The site on the Bacteroidales ribosome maturation factor RimM posed a mixed chemical problem: hydrophobic side chains lay beside glutamates and exposed backbone groups, so covering the nonpolar surface risked cutting polar atoms off from water. All structures and binding effects described here were computed and would need to be confirmed by experiment.

Target sequence: MITSNEIAPVGKVIKSHGFNGELAIACNADFNMEACDYFVFDIEGIFVPFFIAEYRFKDSTTTIVRFDGIINETAAREFFGKTVYVKKELLNETIKTEVSLEYFVGFSVETQQGNLGTVDNVDDSTANTLLIVGDKLIPINESLIDDIDHDKRILYMNLPEGLLDL

Starting 79-residue minibinder: SYIDVFREMLYMSDEELEEALAEIEEMAKNMSKEEKRELLRSIKRLHRELEEAGEEDEEVINNLYRIFREVVRIVRASQ

Predicted structure:
């Protein structure tokens, strides 16, 4: 069964496209579309996969998709405005992880234990990249990031209990 | 409640399941809005039962999702 920790948001359904059940999806994350067999939607609190019959890129941010069993504009309307989810393994592309971690300098770090302070610097001299937050050395990788608020410059992290003892 | 019917459908072959889904769609033509909502409630309950039981059989889970998608289509498509 699909759980929330297995998937990530990558876009949103904008509108129908044409009369044959095609949907225009605005993608805001880079993921491996060629390996993607299905998109996931939250239907009444349950994550349900919808298998992709056909897709094509309309432009750099918009993908046209037709799902199995969705054959007309009326059926397609159920998806309008819905968040599109994919398996997290499709997001393990290097492009998202290649964002300079120096970008986070100046972000506040929020955790389940509270605010840890502001990122002063990043140490990537080893295989384990570290955020320097005051006197703290905080490891960072994709699994430890809960969310990023780019506008407020807040990095939400889910840190294991052992890290709090450092 | 439709949960017992849906539970039996989890173990059907592809052909049997397709026939059972077609019967539900035909029956739904005469259902009230409330009866259609009961279809949705029943499949949501079945999903919770399988989730709590830790179901791992991919064929069973795929059949669950096939039933779920058809029920959603019946309840929400162009209503």
């Amino acid at each position: 069964m699909i759980t929330s920790n297995e998937i990530a948001p990558v876009g949103k359904v904008i509108k129908s496209h044409g009369f044959n059940g095609e949907l225009a999806i605005a993608c805001n994350a880079d993921f491996n579309m060629e390996a993607c067999d299905y998109f996931v939607f939250d239907i009444e609190g349950i994550f349900v996969p919808f298998f992709i019959a056909e897709y094509r890129f309309k432009d750099s941010t918009t993908t046209i998709v037709r799902f199995d069993g969705i054959i007309n504009e009326t059926a397609a309307r159920e998806f309008f405005g819905k968040t599109v989810y994919v398996k997290k393994e499709l997001l393990n592309e290097t492009i998202k992880t290649e964002v300079s971690l120096e970008y986070f300098v100046g972000f506040s770090v929020e955790t389940q234990q509270g605010n840890l302070g502001t990122v002063d610097n990043v140490d990537d001299s080893t295989a384990n990249t570290l955020l320097i937050v005051g006197d703290k050395l905080i490891p960072i990788n994709e699994s430890l990031i809960d969310d990023i608020d780019h506008d407020k410059r807040i990095l939400y992290m889910n840190l294991p209990e052992g890290l709090l003892d450092l | 409640s439709y949960i017992d019917v849906f539970r039996e459908m989890l173990y059907m072959s592809d052909e049997e399941l397709e026939e059972a889904l077609a019967e539900i769609e035909e029956m739904a033509k005469n259902m009230s809005k409330e009866e259609k909502r009961e279809l949705l409630r029943s499949i949501k309950r079945l999903h919770r039962e399988l989730e709590e039981a830790g179901e791992e059989d991919e064929e069973v889970i795929n059949n669950l999702y096939r039933i779920f998608r058809e029920v959603v289509r019946i309840v929400r498509a162009s209503q």

The binder met the target through helices 3 and 4. Each design was compared with the template, the best sequence up to that point, from which it was made.

Mutating binder Leu40 to Arg, in helix 3, lowered predicted affinity. The leucine had only grazed target Glu44, whereas the arginine formed a salt bridge with it. However, the binder shifted, its Arg37 lost a bridge to the same glutamate, and packing on target Ile46 and Phe51 was reduced. One ion pair had apparently replaced another at the cost of nonpolar contact.

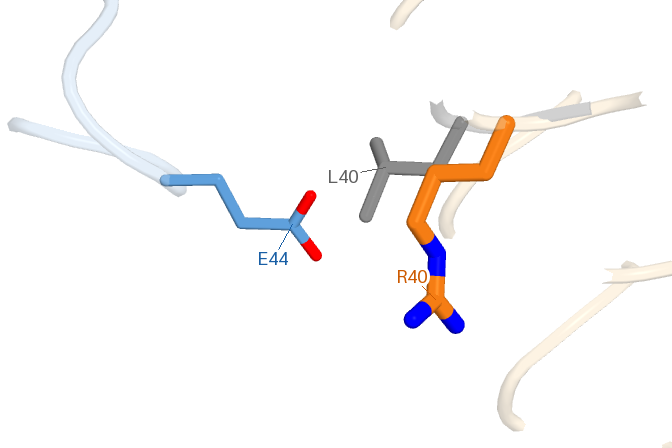
Leu40 to Arg beside target Glu44, with the old side chain in gray, the new one in orange and the target in blue. Each close-up shows one of several predicted models, with close polar atoms joined by dashes; the description keeps to bonds found in a majority of the models.

Leu64 to Arg and Arg69 to Trp, both in helix 4, left computed binding about the same. Trp69 gave up a hydrogen bond to the backbone of target Pro49 but lay against Ile43, Phe50, Glu78 and Phe79. Arg64 scarcely reached target Met1, which the leucine had covered, and the binder moved. Gains and losses may have cancelled.

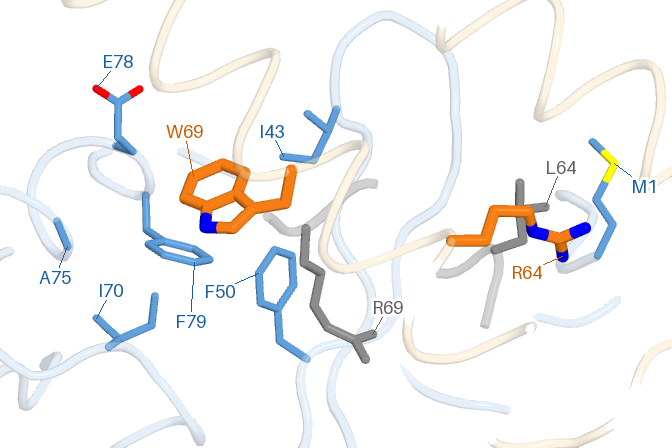
Arg69 to Trp and Leu64 to Arg, with target residues including Met1, Ile43, Phe50 and Phe79.

A design combining His47 to Tyr in helix 3 with Tyr65 to Met and Ala77 to Tyr in helix 4 was a poorer predicted binder. Tyr47 kept the histidine's partners, and Tyr77 reached target Glu78. Met65 still touched target Val48 but lost Pro49 and the hydrogen bond to the Ile2 backbone, making it a plausible, though unisolated, cause.

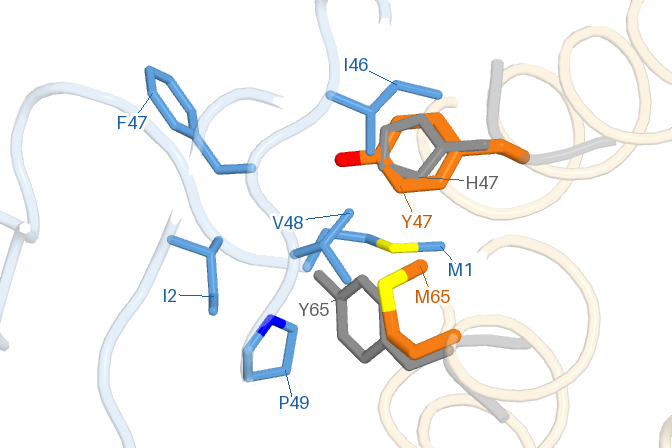
Tyr65 to Met and His47 to Tyr, with target Met1, Ile2 and Ile46 through Pro49.

With Ile61 to Lys, in helix 4, computed binding went up, and this design became the template. Both residues rested against target Met1; lysine can supply such contact through its methylene chain while leaving its charge in water. Elsewhere, binder Arg69 gained target Val48 but lost Phe51 and its Pro49 hydrogen bond, and binder Arg37 lost its salt bridge. The contacts did not explain the gain.

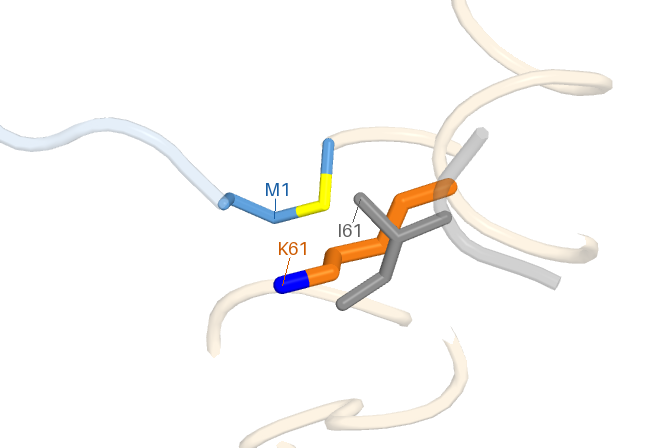
Ile61 to Lys beside target Met1.

Glu59 to Arg and Arg69 to Phe, in helix 4, were together predicted to improve binding, and both were carried forward. Position 59 had no stable target contact before or after. Where Arg69 had touched target Val48 and Phe50, Phe69 settled among Ile43, Phe50, Ile70, Glu78 and Phe79. Binder Val72 and Arg73 also gained contacts. This largely hydrophobic patch probably suited a phenyl ring better than a charged group, although the two mutations were not separated.

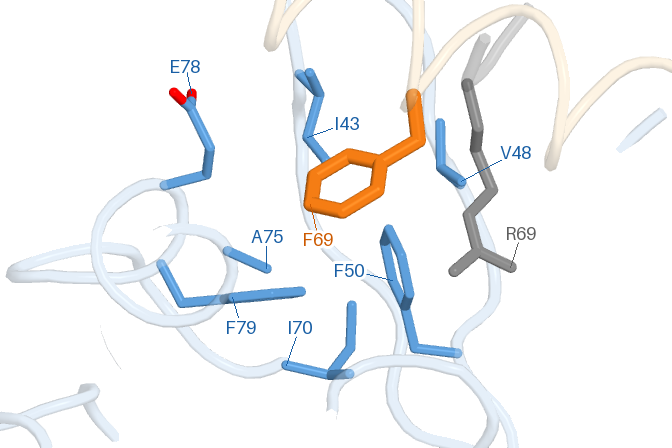
Arg69 to Phe among target residues including Ile43, Phe50, Ile70, Glu78 and Phe79.

Lys61 to Glu with Arg73 to Gly, also in helix 4, sent computed binding down. Glu61 stayed against target Met1 and added a hydrogen bond to its backbone, while binder His47 lost touch with that residue. Gly73 gave up the arginine's contacts with target Ala75 and Glu78. The lost packing, glycine's low helix propensity or the charge reversal at position 61 could each have contributed.

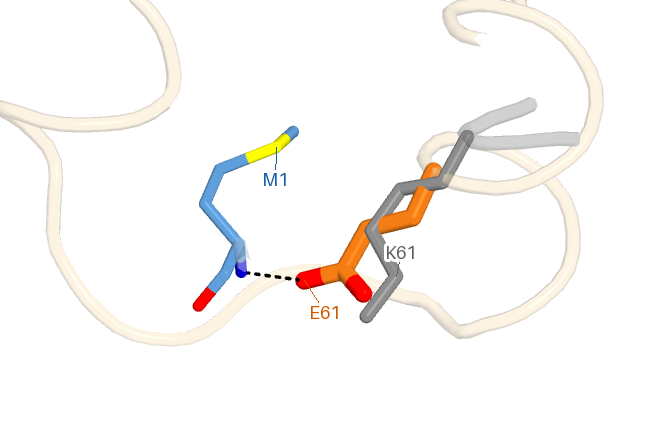
Lys61 to Glu beside target Met1.

The single mutation Tyr65 to Gln made predicted affinity far lower. In the template, the tyrosine had lain across target Met1, Val48 and Pro49. The variant could not be placed reliably on the target, so its contacts were unknown, but a smaller, polar amide would be expected to cover that nonpolar surface poorly.

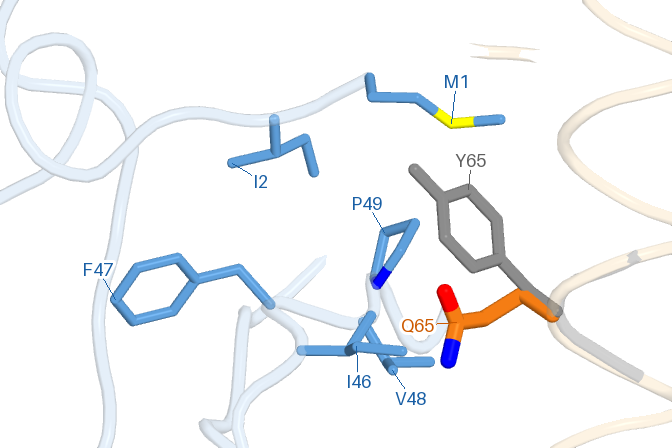
Tyr65 to Gln, overlaid on the template's pose, with target Met1, Ile2 and Ile46 through Pro49.

Combining Glu8 to Ser in helix 1 with Leu64 to Phe and Phe68 to Tyr in helix 4 gave a better predicted binder, which became the template. Position 8 lay outside the interface, and Phe64 met target Met1 as the leucine had. Tyr68 kept the ring contacts with target Ile43, Ile46 and Val48 and added hydrogen bonds to the backbone of Ile43 and Glu44. Binder Tyr65 regained its bond to target Ile2, although binder Lys44 lost a salt bridge to target Glu44. The new hydroxyl may have helped by satisfying backbone groups beside the hydrophobic surface, but it was not tested alone.

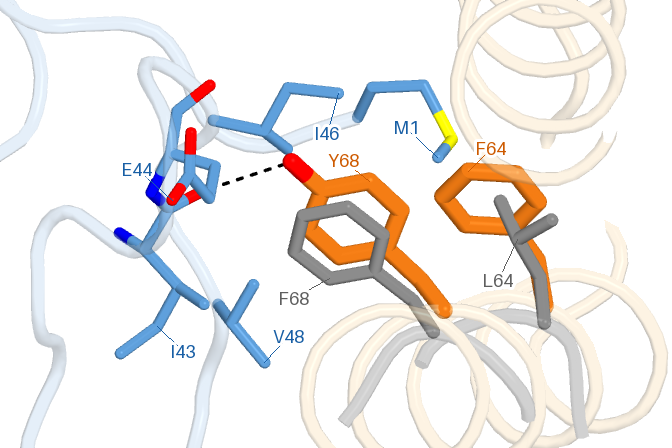
Phe68 to Tyr and Leu64 to Phe, with target Met1, Ile43, Glu44, Ile46 and Val48.

Ser42 to Leu, in helix 3, made no appreciable difference to predicted affinity. Although this helix formed part of the interface, neither side chain engaged the target.

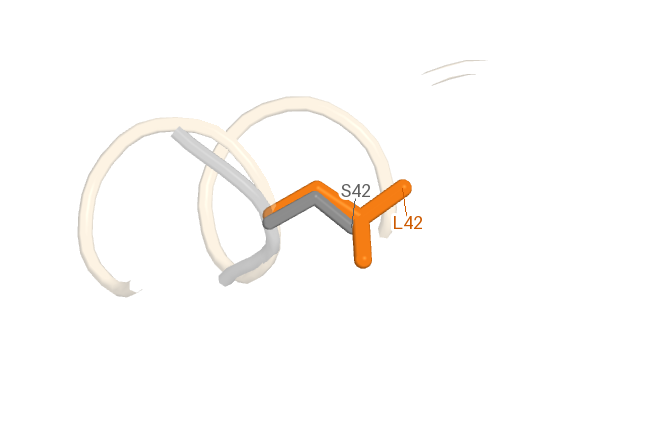
Ser42 to Leu, with no target residue near enough to be drawn.

Arg48 to Lys in helix 3, together with Lys61 to Ala and Tyr68 to Phe, was predicted to impair binding severely. Position 48 had no lasting target partner either way. Phe68 retained the ring packing but lost the backbone hydrogen bonds. The short Ala61 hardly reached target Met1, which also lost contact with binder Leu50 and Glu51. Either loss could have mattered, and the return of binder Lys44's salt bridge did not compensate.

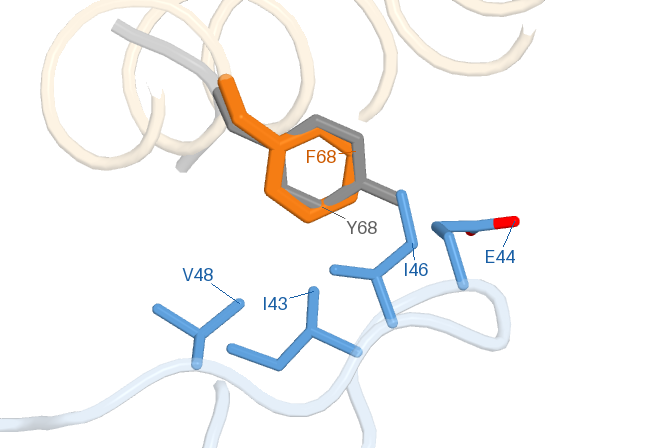
Tyr68 to Phe with target Ile43, Glu44, Ile46 and Val48.

After Glu35 to Gln in helix 3 and Arg73 to Gln, computed binding was essentially unchanged. Position 35 remained off the interface, while Gln73 only brushed target Ala75 and Glu78. The arginine's closer packing therefore seemed dispensable, suggesting that its loss alone had not caused the decline in the Gly73 design.

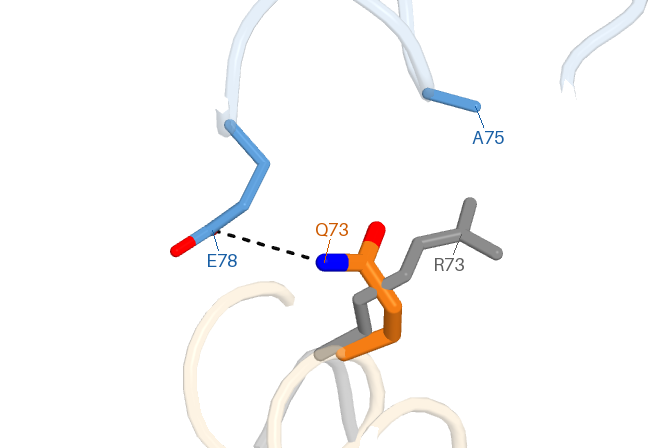
Arg73 to Gln beside target Ala75 and Glu78.

The design carrying Leu50 to Ile in helix 3 and Tyr65 to Asn was a much poorer predicted binder. Ile50 preserved the contact with target Met1. Asn65 still touched target Val48 and Pro49 but lost both Met1 and the Ile2 backbone hydrogen bond. Alongside the Met and Gln variants, this suggested that position 65 relied on tyrosine's broad ring and reach, though an effect of Ile50 could not be excluded.

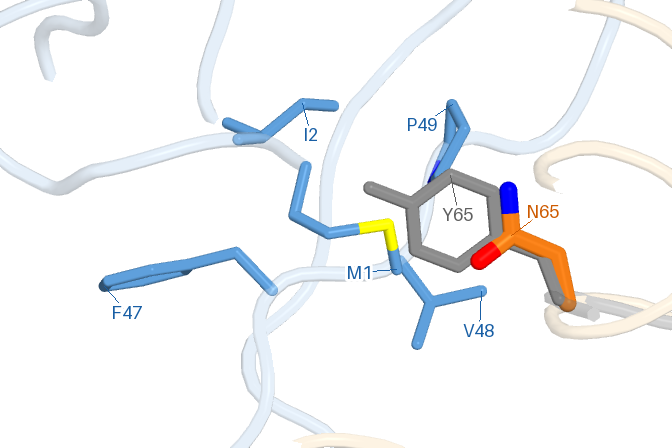
Tyr65 to Asn with target Met1, Ile2, Phe47, Val48 and Pro49.

Asp14 to Asn, in helix 2, neither raised nor lowered predicted affinity noticeably. Both residues were clear of the interface, and a new contact between binder Leu40 and target Glu44 brought no evident benefit.

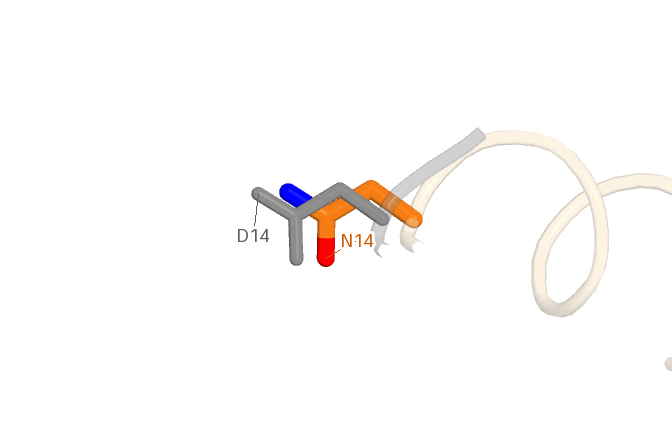
Asp14 to Asn, with no target residue within drawing range.

With Leu17 to Phe and Glu19 to Ala in helix 2, plus Arg73 to Gln, computed binding stayed roughly level. The helix 2 positions did not engage the target. Gln73 made only glancing contact with target Thr74, Ala75 and Glu78, again implying that arginine was not required.

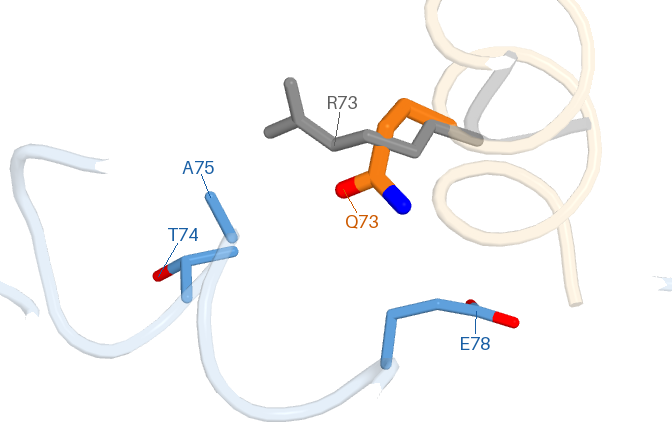
Arg73 to Gln beside target Thr74, Ala75 and Glu78.

Glu15 to Arg in helix 2 and Ser78 to Ala in the C-terminal loop yielded a comparable predicted binder. Neither position held a contact with the target before or after mutation.

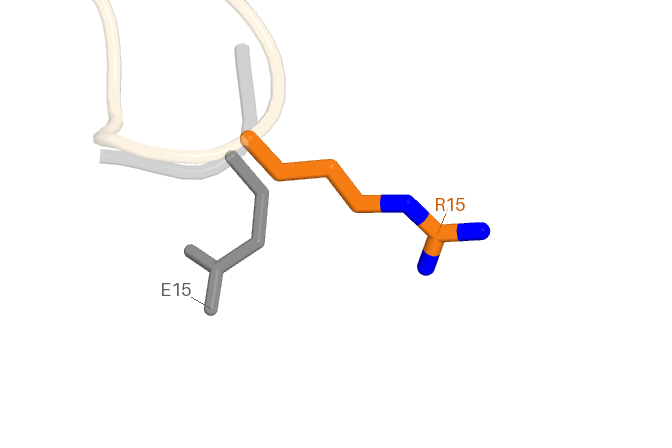
Glu15 to Arg, with no target residue close enough to show.

Glu70 to Lys, in helix 4, had little effect on predicted affinity. Despite following binder Phe69 in sequence, neither residue made a persistent target contact, which probably explained why the charge reversal was tolerated.

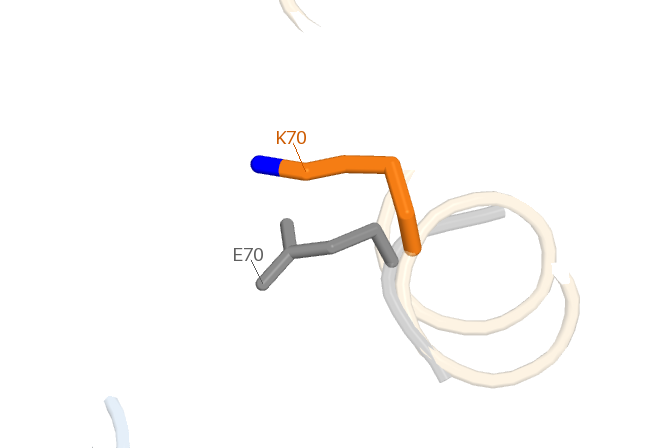
Glu70 to Lys, with no target residue near enough to appear.

The best design overall carried Glu8 to Ser, Glu59 to Arg, Ile61 to Lys, Leu64 to Phe, Phe68 to Tyr and Arg69 to Phe. Its predicted binding was far better than that of the starting design, and its interface was modelled with confidence.

Final sequence: SYIDVFRSMLYMSDEELEEALAEIEEMAKNMSKEEKRELLRSIKRLHRELEEAGEEDERVKNNFYRIYFEVVRIVRASQ

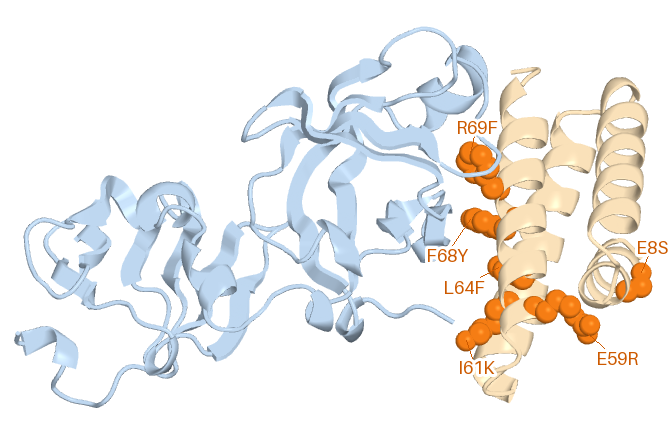
The final complex, with the target in pale blue, the binder in pale orange and side chains that differ from the start as orange spheres.

The predictions favored an aromatic face on binder helix 4, with hydroxyls where target backbone was within reach. Tyr65 covered target Met1, Val48 and Pro49 while hydrogen bonding to Ile2; Tyr68 covered target Ile43, Ile46 and Val48 while bonding to Ile43 and Glu44; and Phe69 occupied the patch around target Phe50, Ile70 and Phe79. Support for positions 68 and 69 came only from combined mutations. Beside target Met1, lysine was preferred to isoleucine at binder position 61, with nonpolar residues at 50 and 64. Binder Lys44 and Arg76 provided polar partners for target Glu44, and Arg76 also paired with Glu78, though neither binder position was varied.

The predictions disfavored replacing Tyr65 or placing arginine at position 40, as well as pairing Ala61 with loss of the Tyr68 hydroxyl, or Glu61 with Gly73. Mutations confined to positions outside the interface offered no computed gain.